# A helical minibinder against a Priestia group-specific protein

This site on the group-specific protein from Priestia poses a problem of mixed chemistry. Its strands expose nonpolar side chains next to backbone groups that can hydrogen-bond, and charged residues lie around them. A binder has to cover the greasy parts while finding partners for the polar groups it shields from water.

Target sequence: MKKYLFLFSLAVMLFVLNSNIQAHALTFNQLPNTQKSDQWTVEIDKVKSNDPHAVKSKKGVYQTYSMAIKSIKNDASDVRIELFRDEENSTSKYGIVHSERETLNREDKEPFYFANFPLSEKAKKLEVVITWKEKGSDRNYQERFTFSQD

Starting binder, 91 residues: DELEDKQADLFIYIYDEGGNNPERRKEYKDLGLQALDAKSMKEFKKVFKKFEETLGDDLSEEEKREALRIYKKALKAFRKDPEKSGEEDEQ

Predicted complex (target, then binder):
């Protein structure tokens, strides 16, 4: 009985550590990379567009990616999506890009989509901040998703 | 290279602002790449001035302030590189 309780407690602690390690390790080296909350899915993937105005990656400097964001719970309004990266030797963050959308509903056929965004190879983290309201309410909600780059 | 990384930060910012204005996306892309490819501080300053003059009216005050912050960090990196800073010590 006590041996099994000890092993169960150790397994739970290892599971928590492994979950955290996998979340940080499953960025940019394994694409697509998806994170979910109760409200959102956020997926980073390779660039798939043939847009002639899209910039290409520059090895040693920056890589380009795509991102898809989809509501999975409540219809959202006044949606603001902001991307940040870490700043070297600072607790500050660089704003990379932002976008706003009047609505992003659970039943929308198309996700919100960044077709091509460059990210510095010096970035260790990419933060996605989603700010929104629920329909029929003035209450603001915010969630943050953090993706690590090796 | 610290300088190249700081030039790239400005390029990324300018390029991504073009995503918010699809009709002028090529202008944002071209100016962003010019900032990345600038070979001297003098050239880099000219590119940023052109960005402000031609595309600055598309930006909010907060966006202008962030662009300027990123630009100033790149200028600081240029000043550390005597070969690329040019003849700036008396100006």
């Amino acid at each position: 009985m006590k041996k099994y309780l000890f092993l169960f407690s150790l397994a739970v602690m290892l599971f928590v550590l492994n979950s955290n390690i996998q979340a940080h390790a499953l960025t940019f080296n394994q694409l697509p990379n998806t994170q979910k909350s109760d409200q959102w899915t956020v997926e980073i993937d390779k660039v798939k567009s043939n847009d002639p105005h899209a910039v290409k990656s520059k090895k040693g400097v920056y890589q380009t990616y795509s991102m898809a964001i989809k509501s999975i719970k409540n219809d959202a309004s006044d949606v603001r999506i902001e991307l940040f990266r870490d700043e070297e030797n600072s607790t500050s963050k660089y704003g990379i890009v932002h976008s706003e959308r009047e609505t992003l509903n659970r039943e929308d056929k198309e996700p919100f989509y960044f077709a091509n965004f460059p990210l510095s190879e010096k970035a260790k983290k990419l933060e996605v901040v989603i700010t929104w309201k629920e329909k029929g309410s003035d209450r603001n909600y915010q969630e943050r998703f953090t993706f690590s780059q090796d | 290279d610290e300088l190249e990384d700081k030039q790239a930060d400005l390029f990324i910012y300018i390029y991504d602002e073009g995503g918010n204005n699809p009709e002028r996306r090529k202008e944002y892309k071209d100016l962003g790449l010019q900032a990345l490819d600038a070979k001297s501080m003098k050239e880099f300053k000219k590119v940023f001035k052109k960005f402000e003059e031609t595309l600055g009216d598309d930006l909010s005050e907060e966006e202008k302030r962030e662009a300027l912050r990123i630009y100033k960090k790149a200028l600081k990196a240029f000043r550390k590189d005597p070969e690329k800073s040019g003849e700036e010590d008396e100006q």

All structures and effects on binding described here come from computation, not experiment. Each step edits the template, meaning the best design so far.

## The central strand and the flanking loop

Step 1 is Glu63Asp, and its predicted effect on binding is strongly unfavorable. In the template, Glu63 on binder helix 4 lies against target His98 and hydrogen-bonds to it. Aspartate keeps the charge but is one methylene shorter, and the variant yields no reliable bound structure. Reach therefore seems to matter here, and Glu63 stays.

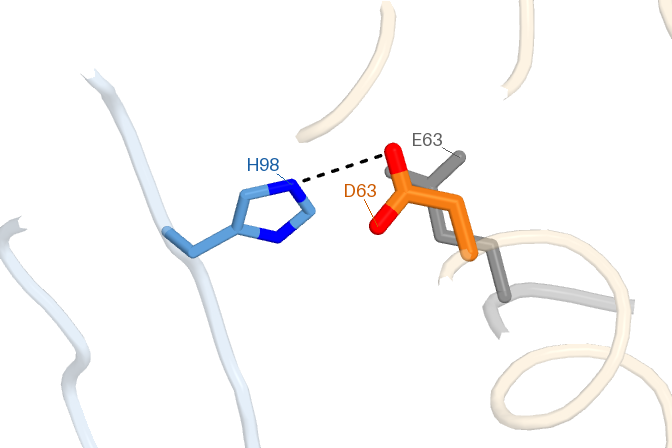
Glu63Asp beside target His98, with the old side chain in gray, the new one in orange and the target in blue. Throughout, dashed lines are the polar contacts of just the one model drawn; only those that persist from model to model count as bonds in the text.

Step 2, Arg25Tyr + Leu36Tyr, loses heavily to the template on predicted affinity. Both positions are on helix 2, where Arg25 forms a salt bridge with target Asp51 and Leu36 only grazes target Lys58 and Tyr62. The variant cannot be placed on the target with confidence. A rigid ring may fit poorly where the flexible arginine lies, but this step does not separate the edits.

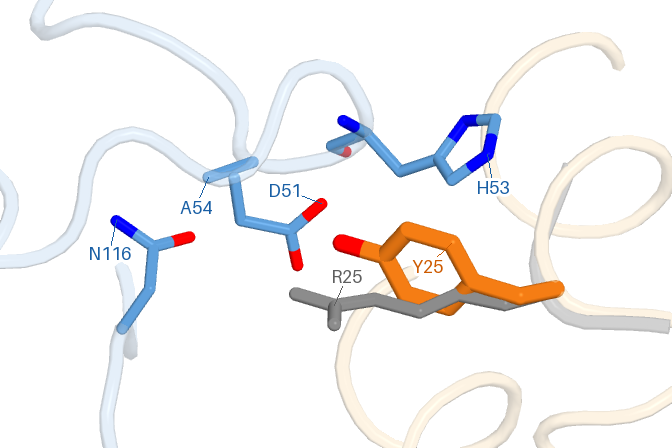
Arg25Tyr, laid onto the template's pose, near target Asp51, His53, Ala54 and Asn116.

In step 3, Gly19Tyr is predicted to strengthen binding. Gly19 on helix 1 has no lasting contact with the target, whereas tyrosine rests on target Val97, Phe114 and Asn116 and hydrogen-bonds to the Asn116 backbone. Binder Phe11 also gains contact with target Pro118. Covering an unused nonpolar patch is the likely benefit, and the variant becomes the template.

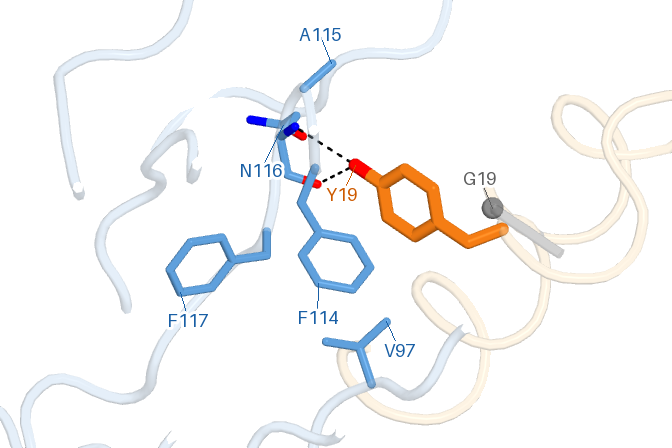
Gly19Tyr with target Val97, Phe114 and Asn116.

Step 4 sets Tyr15Ser + Leu36Ser against the template, and the computed advantage goes to the template by a wide margin. Tyr15 on helix 1 packs against target Val55 and Pro118 and hydrogen-bonds to Asn116 and the His53 backbone. With the serines, no dependable complex emerges. Since binder Leu36 contributes little contact, the missing tyrosine is the likelier cause, though it is not tested alone.

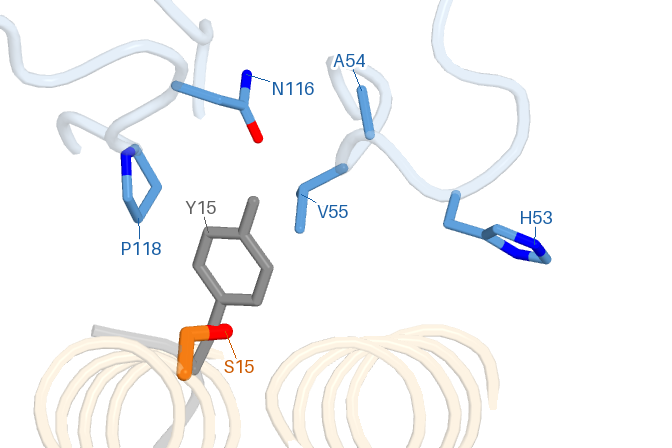
Tyr15Ser among target His53, Val55, Asn116 and Pro118.

Step 5 makes Lys29Ala + Glu63Leu, and the variant is expected to bind far more weakly than the template. Lys29 on helix 2 lies along target His53 and Val55 and hydrogen-bonds to the Ala54 backbone, while binder Glu63 engages target His98. Neither new side chain can hydrogen-bond, and the binding mode becomes uncertain. Either loss could be responsible.

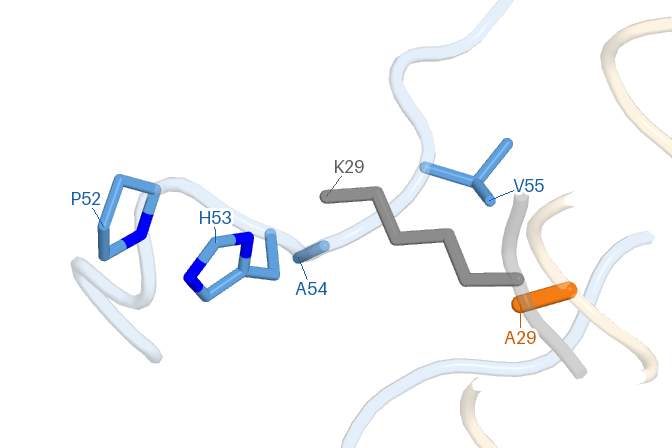
Lys29Ala beside the target loop from Pro52 to Val55.

## Helix 1 and the charged rim

In step 6, Glu4Asp + Glu17Asp is predicted to leave the binder holding the target much less tightly. Glu4 forms a salt bridge with target Lys58 and touches Val61, while binder Glu17 merely brushes target His98. Both edits preserve charge, so shorter reach or aspartate's lower helix propensity may be at fault. There is no trustworthy complex to settle the matter.

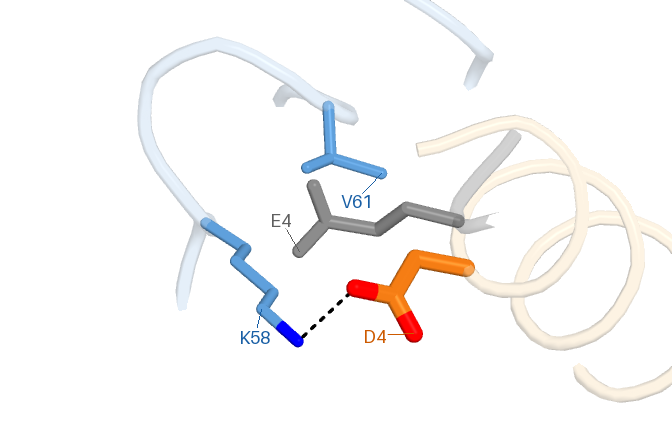
Glu4Asp with target Lys58 and Val61.

Step 7 is Asp16Ser + Glu17Leu, and its computed effect on binding is favorable. Asp16 sits against target Ile96 and Val97; serine keeps the Val97 contact and hydrogen-bonds to the Ile96 backbone. Binder Leu17 makes no persistent contact, but binder Tyr13 now meets target Gly95. Removing carboxylates near a nonpolar stretch of strand may lower the cost of shedding water. Neither edit can be credited alone, and both enter the template.

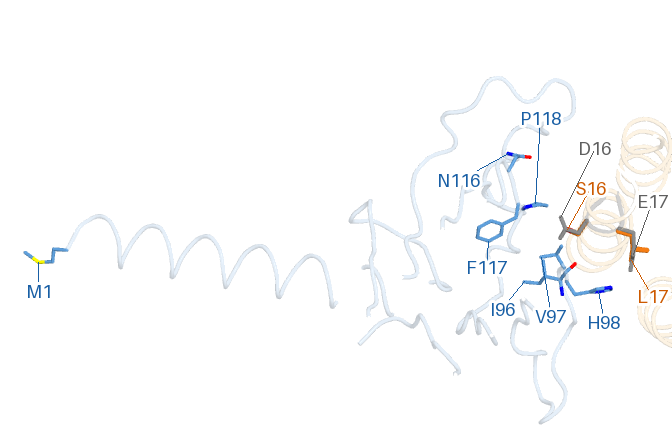
Asp16Ser + Glu17Leu near target Ile96, Val97 and His98.

Step 8, Asp9Gln + Ser16Gly, beats the template on predicted affinity. Asp9 has a salt bridge to target Arg85 and a hydrogen bond to Tyr94. Glutamine instead lies against both and hydrogen-bonds to the target Gly95 backbone, while glycine gives up the serine's hydrogen bond. Binder Asp5 switches its salt bridge from target Lys122 to Arg85, and binder Ile12 gains contact with target Ile96. Together the edits may seat helix 1 better along the strand, and both are carried forward.

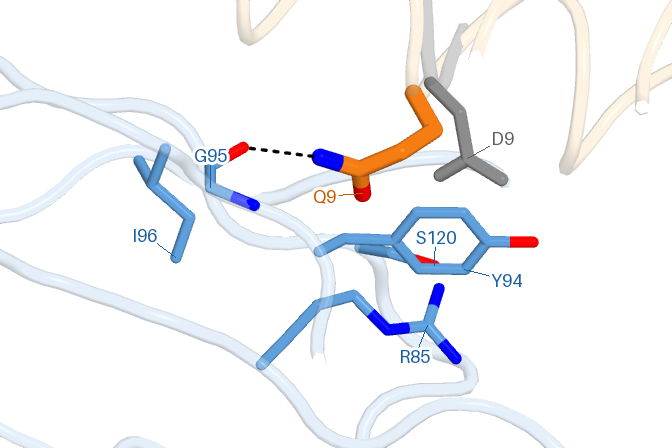
Asp9Gln with target Arg85, Tyr94 and Gly95.

In step 9, Lys26Ala + Leu36Tyr leaves predicted binding essentially unchanged. Position 26 on helix 2 only skims target His53 with either side chain. Tyr36 lies against target Lys58 and Val61 and hydrogen-bonds to Lys58, yet the added contacts bring no net gain, and the template stays. Tolerance of Tyr36 here points to Arg25Tyr as the likelier problem in step 2.

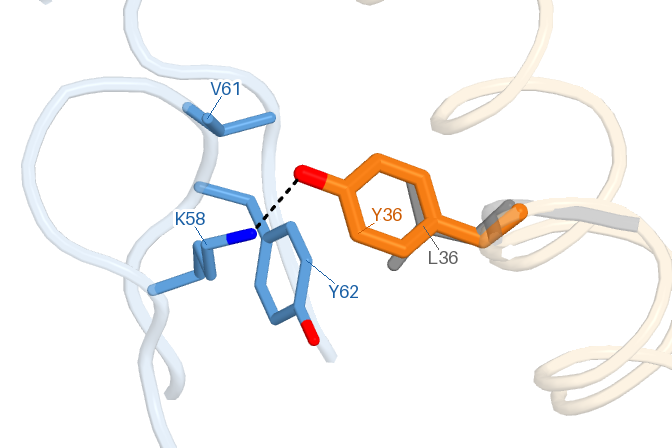
Leu36Tyr beside target Lys58, Val61 and Tyr62.

Step 10 compares Asp5Trp + Lys29Phe with the template, which holds a large advantage in modelled binding. Asp5 pairs with target Arg85 and hydrogen-bonds to Ser120, and binder Lys29 bonds to the target Ala54 backbone. The variant has no convincing bound arrangement. Bulky rings may crowd either site, but their separate effects are unknown.

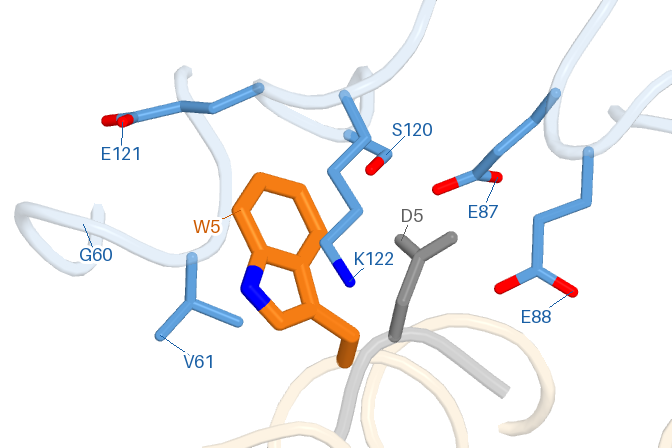
Asp5Trp near target Glu88, Ser120 and Lys122.

## The nonpolar patches and their polar borders

Step 11 makes Tyr19Phe, and variant and template are expected to bind about equally. Phenylalanine loses the hydrogen bond to the target Asn116 backbone but stays on Val97 and Phe114 and also reaches Ser99 and Phe112. This suggests that the ring supplies most of the benefit of step 3. The template retains Tyr19.

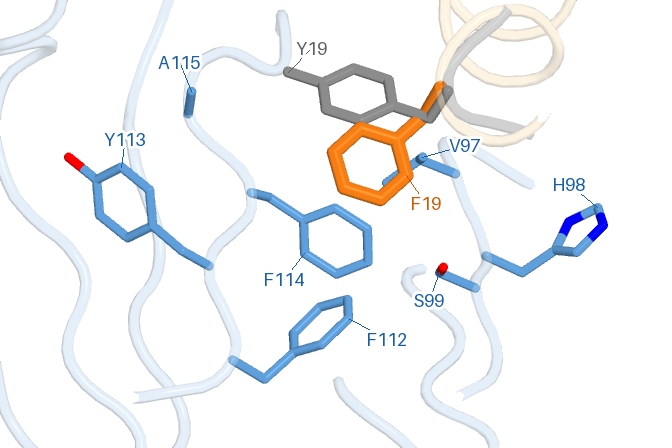
Tyr19Phe with target Val97, Ser99, Phe112 and Phe114.

In step 12, Gly16Arg is predicted to leave the binder holding on about as tightly. Glycine hardly meets the target, whereas arginine stretches over target Val97, Phe117 and Pro118 and hydrogen-bonds to the Asn116 backbone. Meanwhile binder Phe11 loses contact with Pro118, and binder Tyr19 with Val97. Arginine may simply take over surface that its neighbors already cover, and Gly16 stays.

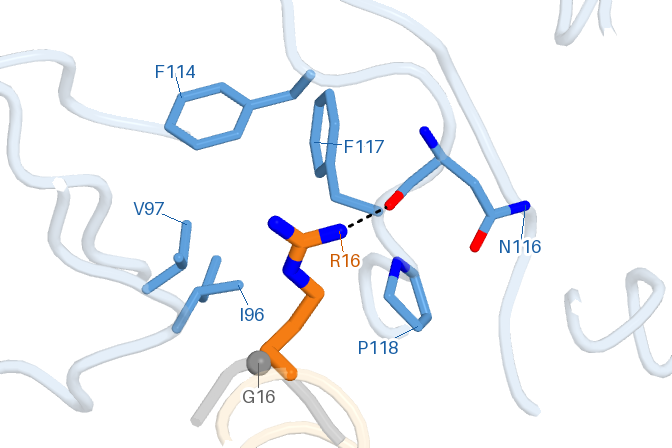
Gly16Arg among target Val97, Asn116, Phe117 and Pro118.

Step 13 is Asp5Asn, and its computed effect on binding is roughly nil. Asparagine still touches target Lys122 but loses the salt bridge to Arg85 and the hydrogen bond to Ser120. It also removes a negative charge close to target Glu88, so lost attraction and relieved repulsion may cancel. The template keeps Asp5.

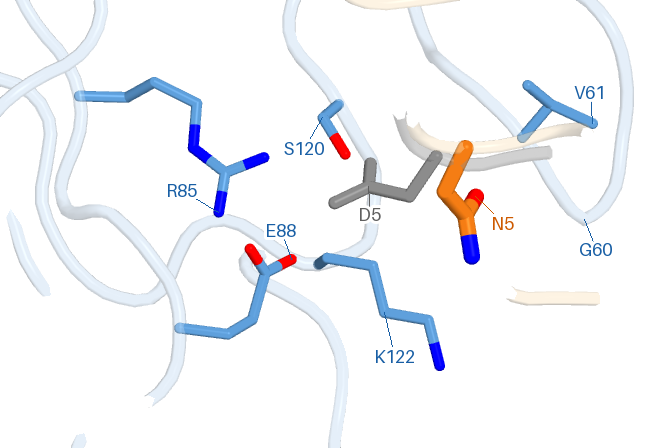
Asp5Asn with target Arg85, Glu88, Ser120 and Lys122.

Step 14, Ile12Asn + Arg25Lys, falls far behind the template on predicted affinity. Ile12 on helix 1 nestles against target Ile96, Pro118 and Leu119, of which asparagine retains only Pro118. Lys25 preserves the salt bridge to target Asp51 but not the contact with His53. Binder Gln9, Tyr15 and Lys29 also lose hydrogen bonds to the target backbone. A polar amide in a nonpolar patch is the more plausible cause, although the edits are not separated.

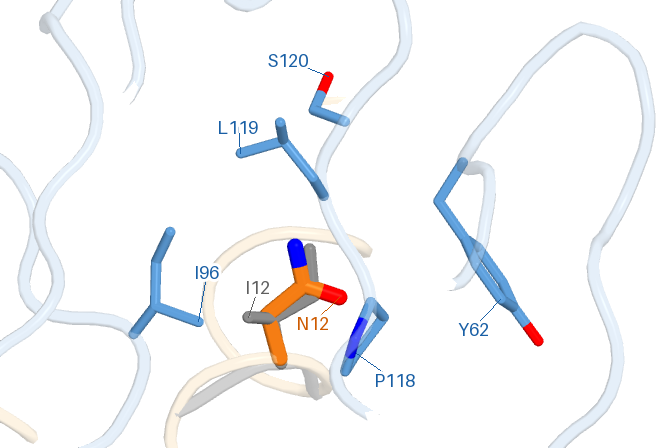
Ile12Asn beside target Ile96, Pro118 and Leu119.

In step 15, Ile12Met weakens modelled binding. Methionine keeps target Pro118 and Leu119 and extends to Tyr62 and Ser120, but loses Ile96. Being nonpolar is apparently not enough, and the compact, branched shape of isoleucine seems to fit better. Ile12 stays.

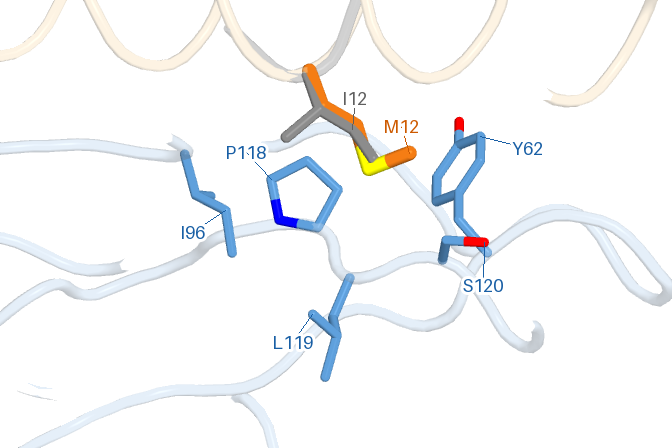
Ile12Met among target Tyr62, Ile96, Pro118, Leu119 and Ser120.

Step 16 sets Arg25Glu + Lys29Arg against the template, and the prediction is a tie. Glu25 replaces the salt bridge to target Asp51 with a like charge nearby. Arg29 still lies on target His53 and Val55, with its backbone partner shifted from Ala54 to His53. Binder Leu33 gains contact with target Val55, and binder Asp37 pairs with target Lys58. These gains may offset the charge reversal, or the Asp51 bridge may be worth little. Neither edit is kept.

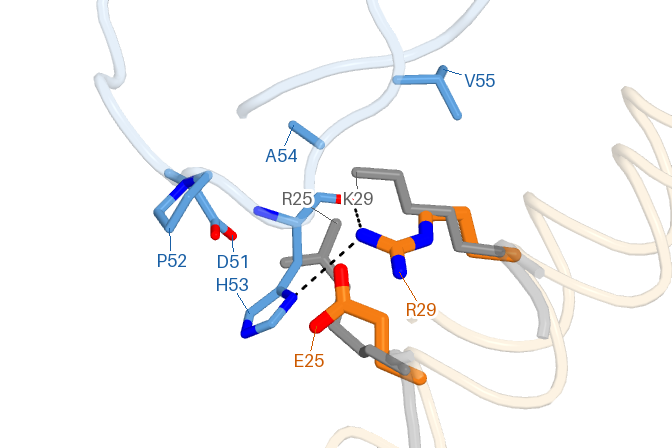
Arg25Glu + Lys29Arg along the target loop from Asp51 to Val55.

## The whole interface

The best design overall is the template from step 8. It differs from the start by Asp9Gln + Asp16Gly + Glu17Leu + Gly19Tyr and is predicted to bind far better, with a confidently modelled interface.

Final sequence: DELEDKQAQLFIYIYGLGYNNPERRKEYKDLGLQALDAKSMKEFKKVFKKFEETLGDDLSEEEKREALRIYKKALKAFRKDPEKSGEEDEQ

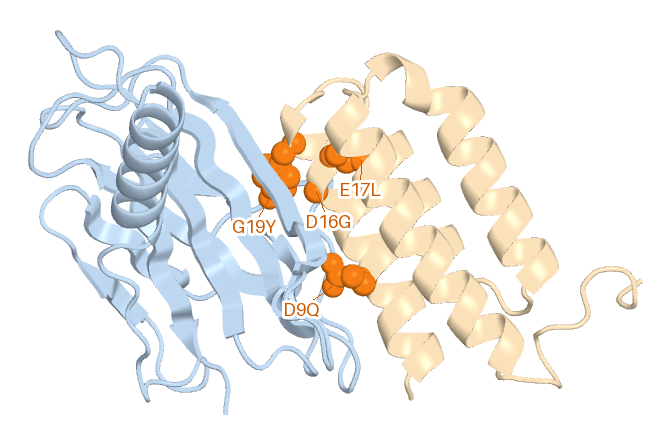
The final complex, with the target in pale blue, the binder in pale orange and side chains that differ from the start as orange spheres.

The predictions favor an interface carried by binder helix 1. They prefer branched, nonpolar Ile12 against target Ile96, Pro118 and Leu119, and an aromatic ring at binder position 19 over target Val97 and Phe114, with the hydroxyl optional. Paired edits also support binder Tyr15 across target Val55 and Pro118, binder Gln9 reaching the strand backbone, and no acids at positions 16 and 17. On the flanks, they favor the full length of binder Glu63 at target His98, and probably a long, basic side chain at binder position 29.

The changes to avoid are shortening Glu63 and replacing Ile12 with methionine. On paired evidence only, a polar residue at 12, serine at 15, shorter acids at 4 and 17, and rings at 5, 25 or 29 are also suspect. Charge at positions 5 and 25 appears negotiable, and the extra contacts of larger side chains at 16 and 36 bring no predicted gain.